# Mutating a minibinder against a WH1 domain-containing protein

Our target is a WH1 domain-containing protein from Spirurina.

Target sequence: MLNASENEILYSLLGHDCISLAAGVVQLLRADPHNARVWTRAHVGVVSLVKDYPKRSYFLRLYEIFKNKFVWEQMLYKNFRVSSTATCPNLLTFEGDECMYGLNFSDREEAINFKAHLDKRFEQEQKTGRCN

Starting binder: MSAAERLLEEMGKALENSESPSPRARRALERIFRRMLKILNGPMPEDPPDAPEEFARRRRRRRRRRRRRRRQ

This is the structural model for those sequences.
């Protein structure tokens, strides 16, 4: 889990009118565009579940920390959710805009907390939907 | 240059900037970088789930619909 001083660094990178709901240190994996059966490493940094008030949307945003802005993002589309497996408990996988992605967390506690926030948002979304 | 070597270089640059961070901020940066290095030096997870061609096709179709809406 990020401590208070580490979170202050993250918060300074989020910018105005954005808040972080959960965060962790990860490597971002993507399915290789030429062979979807193989992971390739795209980035390493701090991922945050961001509520972006100007854009009226939630995002996954990855910060390399030594840069002033995120280097990758994924908007949370309707019914967005992540999966985990028993064999890789620190790995959360999801359908991204271009391919399958994986968030491989450095810390199991961070992975559990991050997934819990995503699951809670998914459940809240279902309660406001008329078709389920 | 390996990803780990590149990260160490970037960490060094960040800590040597003209405005030195406070001791507390420096320790936080160092902790984050150490965690990033640890995961870079760790094993890659198992291969991703199979992504059927139909699944990839639906993903591309969704992107095209978003681009069309932006034009209107």
């Amino acid at each position: 889990m990020l401590n208070a001083s580490e979170n202050e660094i993250l918060y300074s990178l989020l910018g105005h009118d954005c808040i972080s709901l959960a965060a962790g240190v990860v490597q971002l994996l993507r399915a290789d565009p030429h062979n979807a059966r193989v992971w390739t490493r795209a980035h390493v940094g701090v991922v945050s579940l961001v509520k972006d008030y100007p854009k009226r949307s939630y995002f996954l945003r990855l910060y390399e920390i030594f840069k002033n802005k995120f280097v990758w993002e994924q908007m949370l589309y309707k019914n967005f959710r992540v999966s985990s497996t028993a064999t890789c408990p620190n790995l959360l996988t999801f359908e991204g805009d271009e391919c399958m992605y994986g968030l491989n967390f450095s810390d199991r506690e961070e992975a559990i907390n991050f997934k819990a926030h995503l699951d809670k948002r998914f459940e809240q979304e279902q309660k406001t939907g008329r078709c389920n | 240059m390996s990803a780990a070597e590149r990260l160490l270089e970037e960490m060094g640059k960040a800590l040597e900037n003209s405005e030195s961070p406070s001791p507390r901020a420096r320790r936080a940066l160092e902790r984050i970088f150490r965690r990033m290095l640890k995961i870079l030096n760790g094993p890659m997870p198992e291969d991703p789930p199979d992504a059927p061609e139909e699944f990839a096709r639906r993903r591309r179709r969704r992107r095209r619909r978003r681009r069309r809406r932006r034009r209107q």

All structures and outcomes here are computed rather than measured, so real binding may differ.

## Trial 1: L29K and E54R

We begin with L29K and E54R and get a better predicted binder, which becomes the current lead. In the binder's second helix, Lys29 keeps leucine's contact with target Ile9 and also reaches target Phe66. Position 54, in the third helix, stays off the target. The longer lysine may help, but we cannot separate the two mutations.

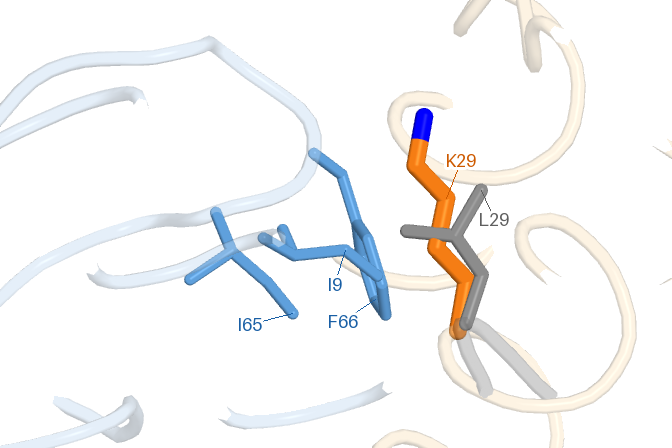
L29K with target Ile9, Ile65 and Phe66: old side chain gray, new one orange, target residues blue. These views use one predicted model apiece and draw its polar contacts as dashes; the description keeps to bonds found in a majority of the models.

## Trial 2: F33M, P45A and P48K

Adding F33M, P45A and P48K gives a far poorer predicted binder. Binder residue 33 still meets target Phe66, but the loop loses its hold. Its Pro45 lay against target Leu29 and Leu91, and its Pro48 against target Arg37, Val38 and Trp39. Their replacements only graze Trp39, and the pose shifts. The rigid proline rings may supply both shape and nonpolar surface.

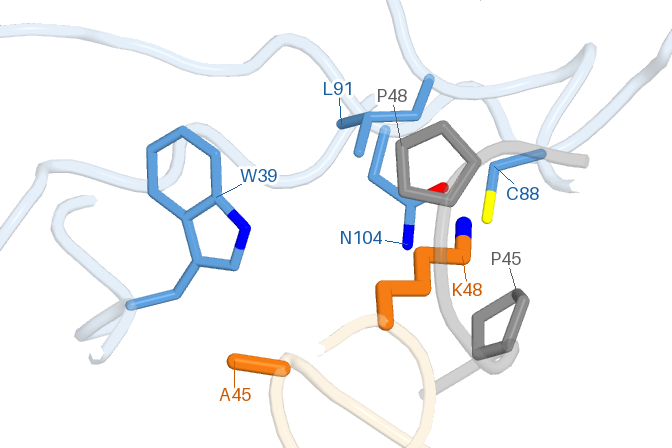
P48K and P45A with target Trp39, Cys88, Leu91 and Asn104, the old binder overlaid on the new pose.

## Trial 3: M11R and I32W

With M11R and I32W, the design is a much poorer predicted binder than the current lead. Position 11, in the first helix, lets go of target Val44. Binder Trp32 keeps target Glu6 and Ile65, hydrogen-bonds to Glu6 and adds target Leu2, Ile9 and Val46. Either mutation could be responsible, so extra contacts guarantee nothing.

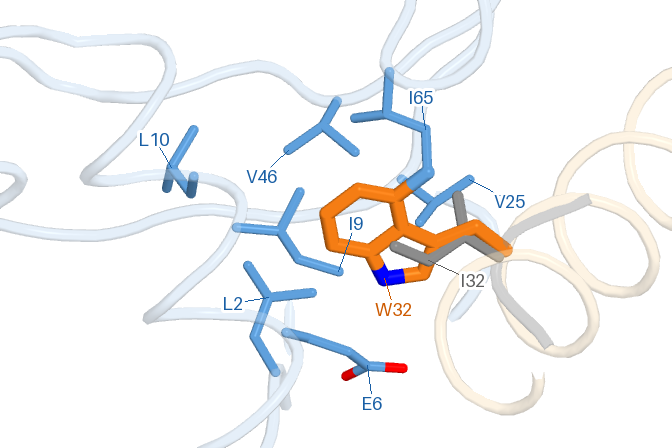
I32W among target Leu2, Glu6, Ile9, Val46 and Ile65.

## Trial 4: R31W and P45A

R31W with P45A also makes a far poorer predicted binder. The second helix loses the salt bridge from its Arg31 to target Glu6, which uncharged tryptophan cannot replace. In the loop, alanine gives up proline's contacts with target Leu29 and Leu91. Both losses plausibly matter.

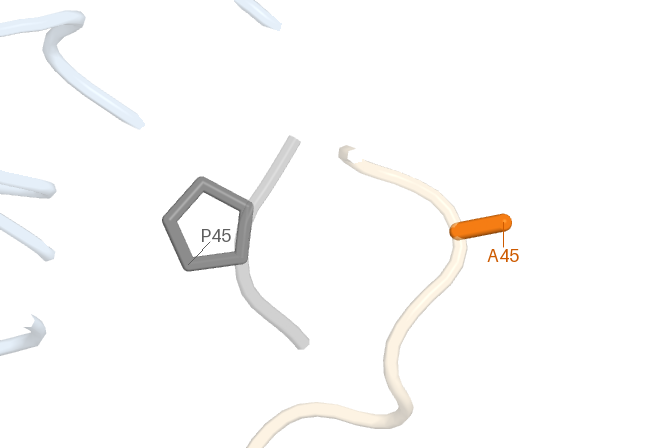
P45A, with the old binder overlaid on the new pose.

## Trial 5: M36R and A51S

Next come M36R and A51S, and the result is a much poorer predicted binder. In the second helix, binder Met36 rested on target Val44 and Gly45. Arginine keeps Val44, reaches target Phe66 and forms a salt bridge with target Glu64, yet its charge may suit this largely nonpolar patch badly. Loop position 51 has no lasting contact either way, though it could affect the loop's shape.

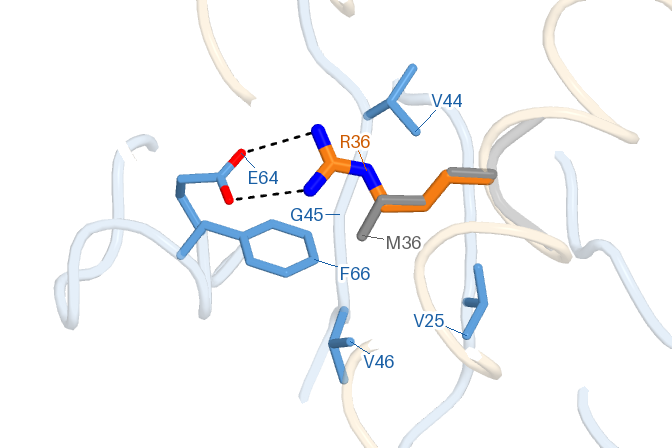
M36R near target Val44, Gly45, Glu64 and Phe66.

## Trial 6: M11A, A14R and F55I

Together, M11A, A14R and F55I yield a poorer predicted binder. In the first helix, position 11 trades target Val44 for Phe66, while position 14 leaves Phe66 and keeps target Lys67. In the third helix, binder Ile55 misses target Glu95 and Met100, which phenylalanine reached. No single mutation can take the blame.

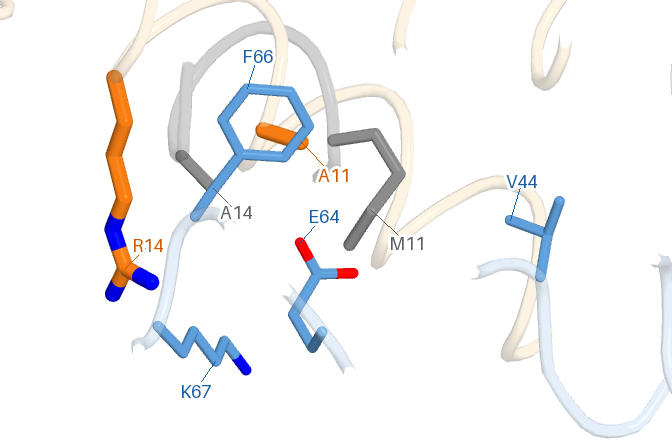
A14R and M11A with target Val44, Glu64, Phe66 and Lys67.

## Trial 7: P45I

P45I alone produces a poorer predicted binder. Isoleucine keeps target Leu29 and exchanges target Leu91 for Trp39 and Asn104, while neighboring binder Met44 loses target Leu29 and Arg41. This suggests that proline positions the loop in a way hydrophobicity alone cannot.

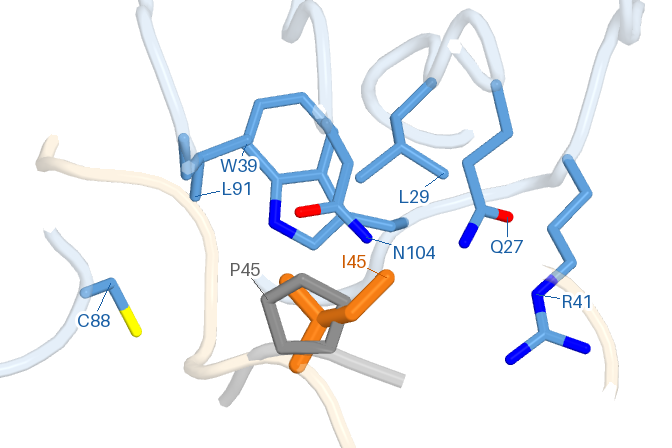
P45I among target Leu29, Trp39, Leu91 and Asn104.

## Trial 8: R59W

The R59W design is a better predicted binder, so the current lead now carries L29K, E54R and R59W. In the third helix, binder Arg59 had no stable partner. Tryptophan lies against target Glu95, Glu98, Cys99 and Met100 and hydrogen-bonds to the backbone of target Gly96. Although this patch is acidic, it seems to prefer a broad ring with a hydrogen-bond donor to a flexible positive charge.

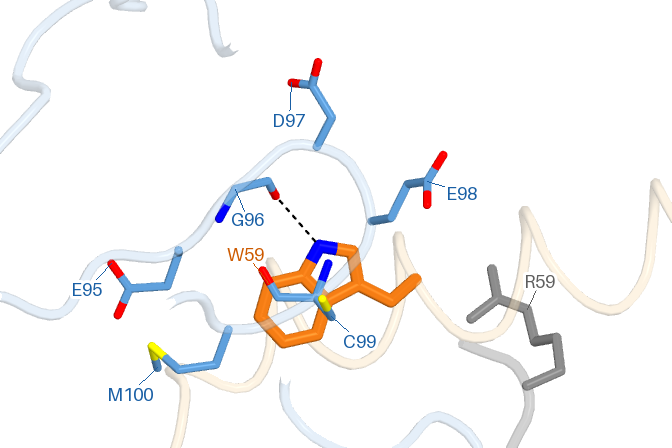
R59W with target Glu95 through Met100, the old binder overlaid on the new pose.

## Trial 9: D47P

D47P leaves us with a comparable predicted binder, and we keep the current lead. Aspartate and proline alike only brush target Arg37 and Trp39, so this loop side chain probably contributes little.

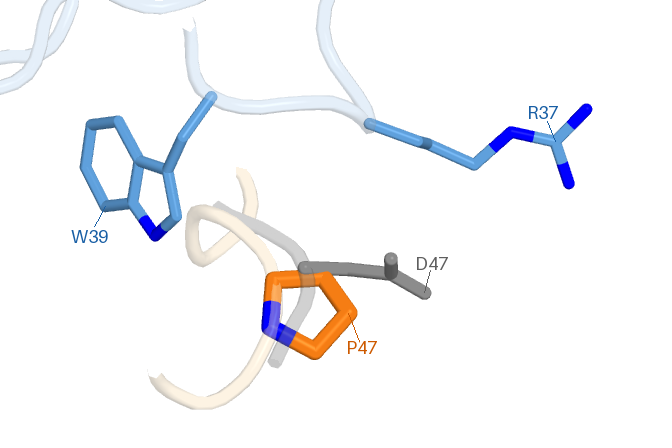
D47P beside target Arg37 and Trp39.

## Trial 10: R35Y

After R35Y, the design is about as good a predicted binder, and the mutation is not kept. In the second helix, tyrosine still touches target Val25 and Ser106 but loses arginine's hydrogen bond to Ser106 and salt bridge to target Glu110. New links may compensate: binder Lys38 to the Ser106 backbone, and binder Arg66 to target Glu98.

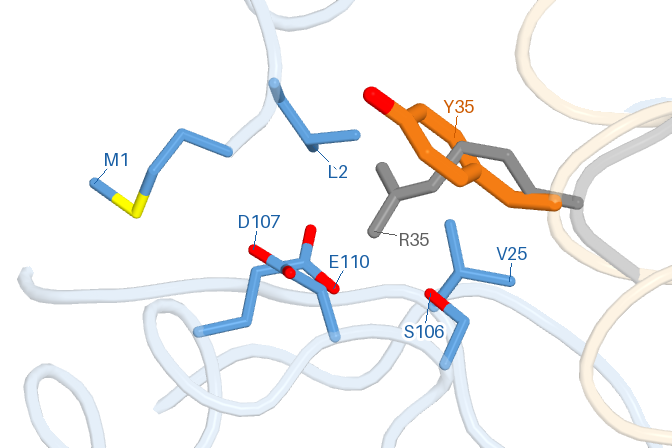
R35Y with target Val25, Ser106 and Glu110.

## Trial 11: A51G

A51G makes for a poorer predicted binder. The loop alanine only skimmed target Glu95 and Met100, and glycine loses even that. Nearby, binder Pro48 leaves target Arg37, and binder Pro49 leaves target Trp39 and Thr93. Glycine's flexibility may loosen this stretch.

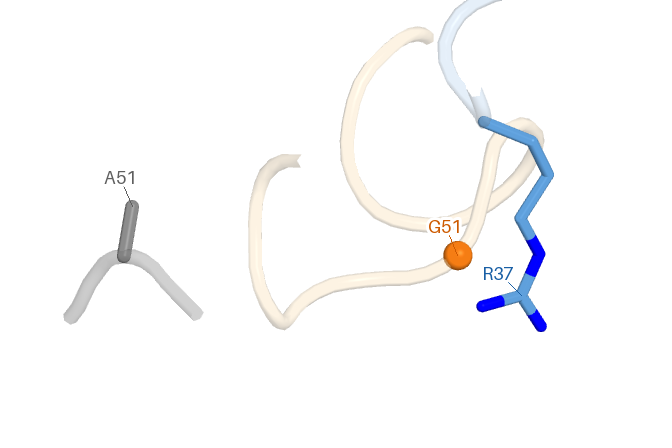
A51G with target Arg37, the old binder overlaid on the new pose.

## Trial 12: A25I

From A25I we get a similar predicted binder, and the current lead stands. In the second helix, isoleucine firms up alanine's faint contact with target Ile9, apparently to little effect.

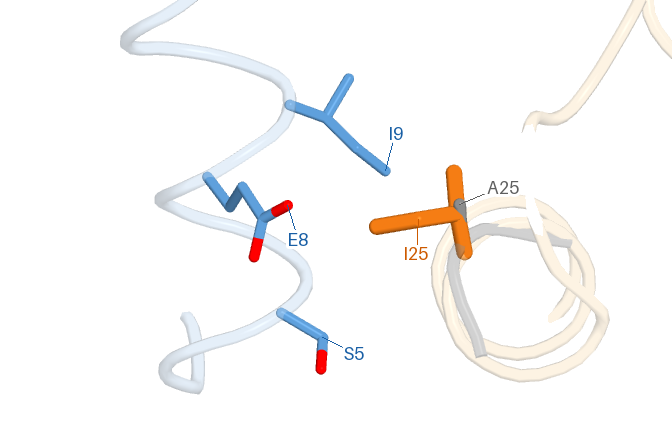
A25I near target Ser5, Glu8 and Ile9.

## Trial 13: D47P and R62F

Pairing D47P with R62F gives a poorer predicted binder. Binder Pro47 settles against target Arg37 and Trp39, while binder Pro48 loses target Ala31, Arg37 and Val38. In the third helix, phenylalanine cannot make the hydrogen bond from binder Arg62 to the backbone of target Asp97. Since D47P alone was neutral, R62F is the likelier cause.

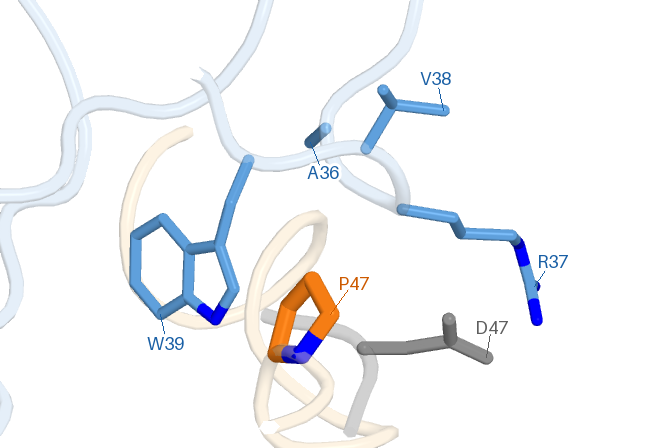
D47P with target Ala36, Arg37, Val38 and Trp39.

## Trial 14: I39L and D50G

The design with I39L and D50G is a poorer predicted binder. In the second helix, binder Leu39 stays on target Val25, Val26 and Ser106, trades target Phe105 for Asn104, and makes a backbone hydrogen bond to target Gln27. The loop loses the salt bridge from its Asp50 to target Arg37 and may become more flexible, though this trial cannot assign the cost.

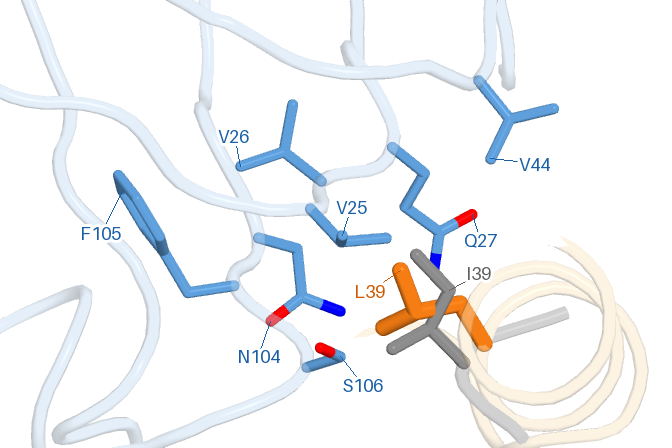
I39L among target Val25, Val26, Gln27, Asn104, Phe105 and Ser106.

## Trial 15: M36Q, I39L and R68P

Combining M36Q, I39L and R68P gives a better predicted binder, and all three join the current lead. Binder Gln36 sits on target Val44 and Gly45, as methionine did. Binder Leu39 again trades target Phe105 for Asn104, and position 68, in the binder's tail, stays clear of the target. Elsewhere, binder Gly42 gains a backbone hydrogen bond to target Arg41. This trial alone credits no single mutation.

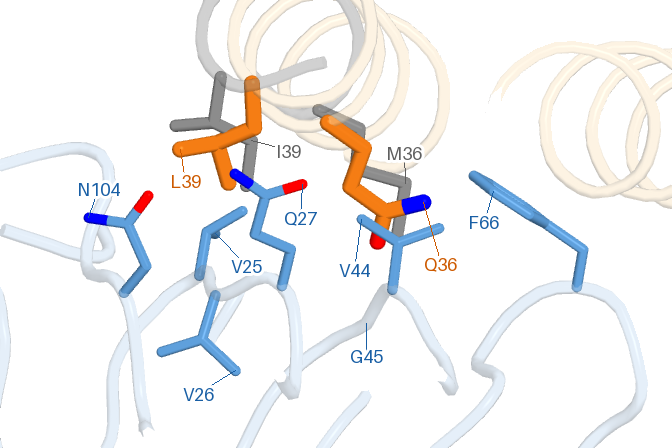
I39L and M36Q with target Val25, Gln27, Val44, Gly45 and Asn104.

## Trial 16: Q36M

Q36M restores methionine, and the result is a far poorer predicted binder, so glutamine stays. Binder Met36 keeps target Val44 and Gly45 and adds Phe66, while binder Leu7 loses target Arg41 and His43. Glutamine clearly matters in this background, but its own contacts do not explain why.

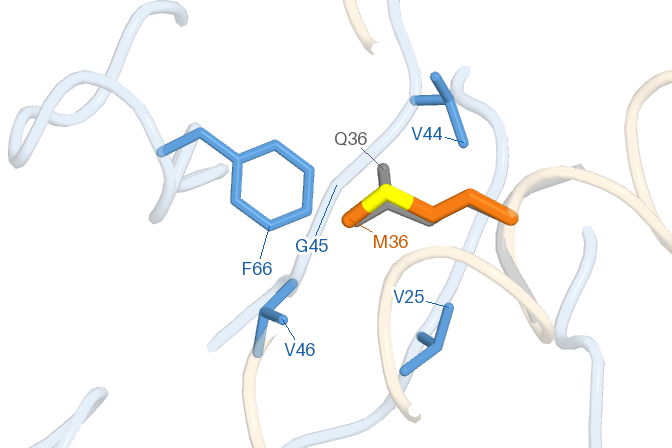
Q36M near target Val44, Gly45 and Phe66.

## The design with L29K, M36Q, I39L, E54R, R59W and R68P

The overall best comes from trial 15. It is a far better predicted binder than the start, with a confidently modelled interface.

Final binder: MSAAERLLEEMGKALENSESPSPRARRAKERIFRRQLKLLNGPMPEDPPDAPERFARRWRRRRRRRRPRRRQ

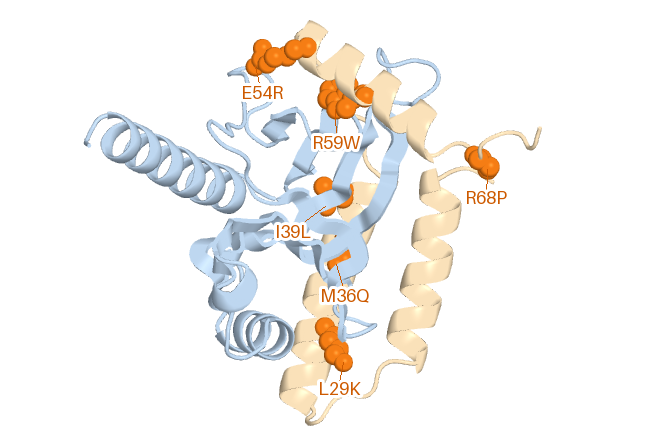
The final complex, target pale blue and binder pale orange, with side chains that differ from the start as orange spheres.

So what does this target want? Along the binder's second helix, the predictions favor neutral, polar Gln36 over methionine, beside aliphatic side chains at 32 and 39. They favor keeping binder Arg31 opposite target Glu6, although it was never changed alone, while position 35 accepts arginine or tyrosine. Binder Met11, Lys29 and Phe33 gather around target Phe66.

In the binder's loop, they favor a defined shape: Pro45 against target Leu29 and Leu91, alanine at 51, and probably Pro48 and Asp50. In its third helix, they favor aromatic Trp59 and hydrogen-bonding Arg62, probably with Phe55, along the target stretch from Glu95 to Met100.

The predictions argue against replacing binder Pro45 or putting glycine at 51. Less certainly, because these mutations came with others, they also disfavor arginine at 11 or 36, tryptophan at 31 or 32, and glycine at 50.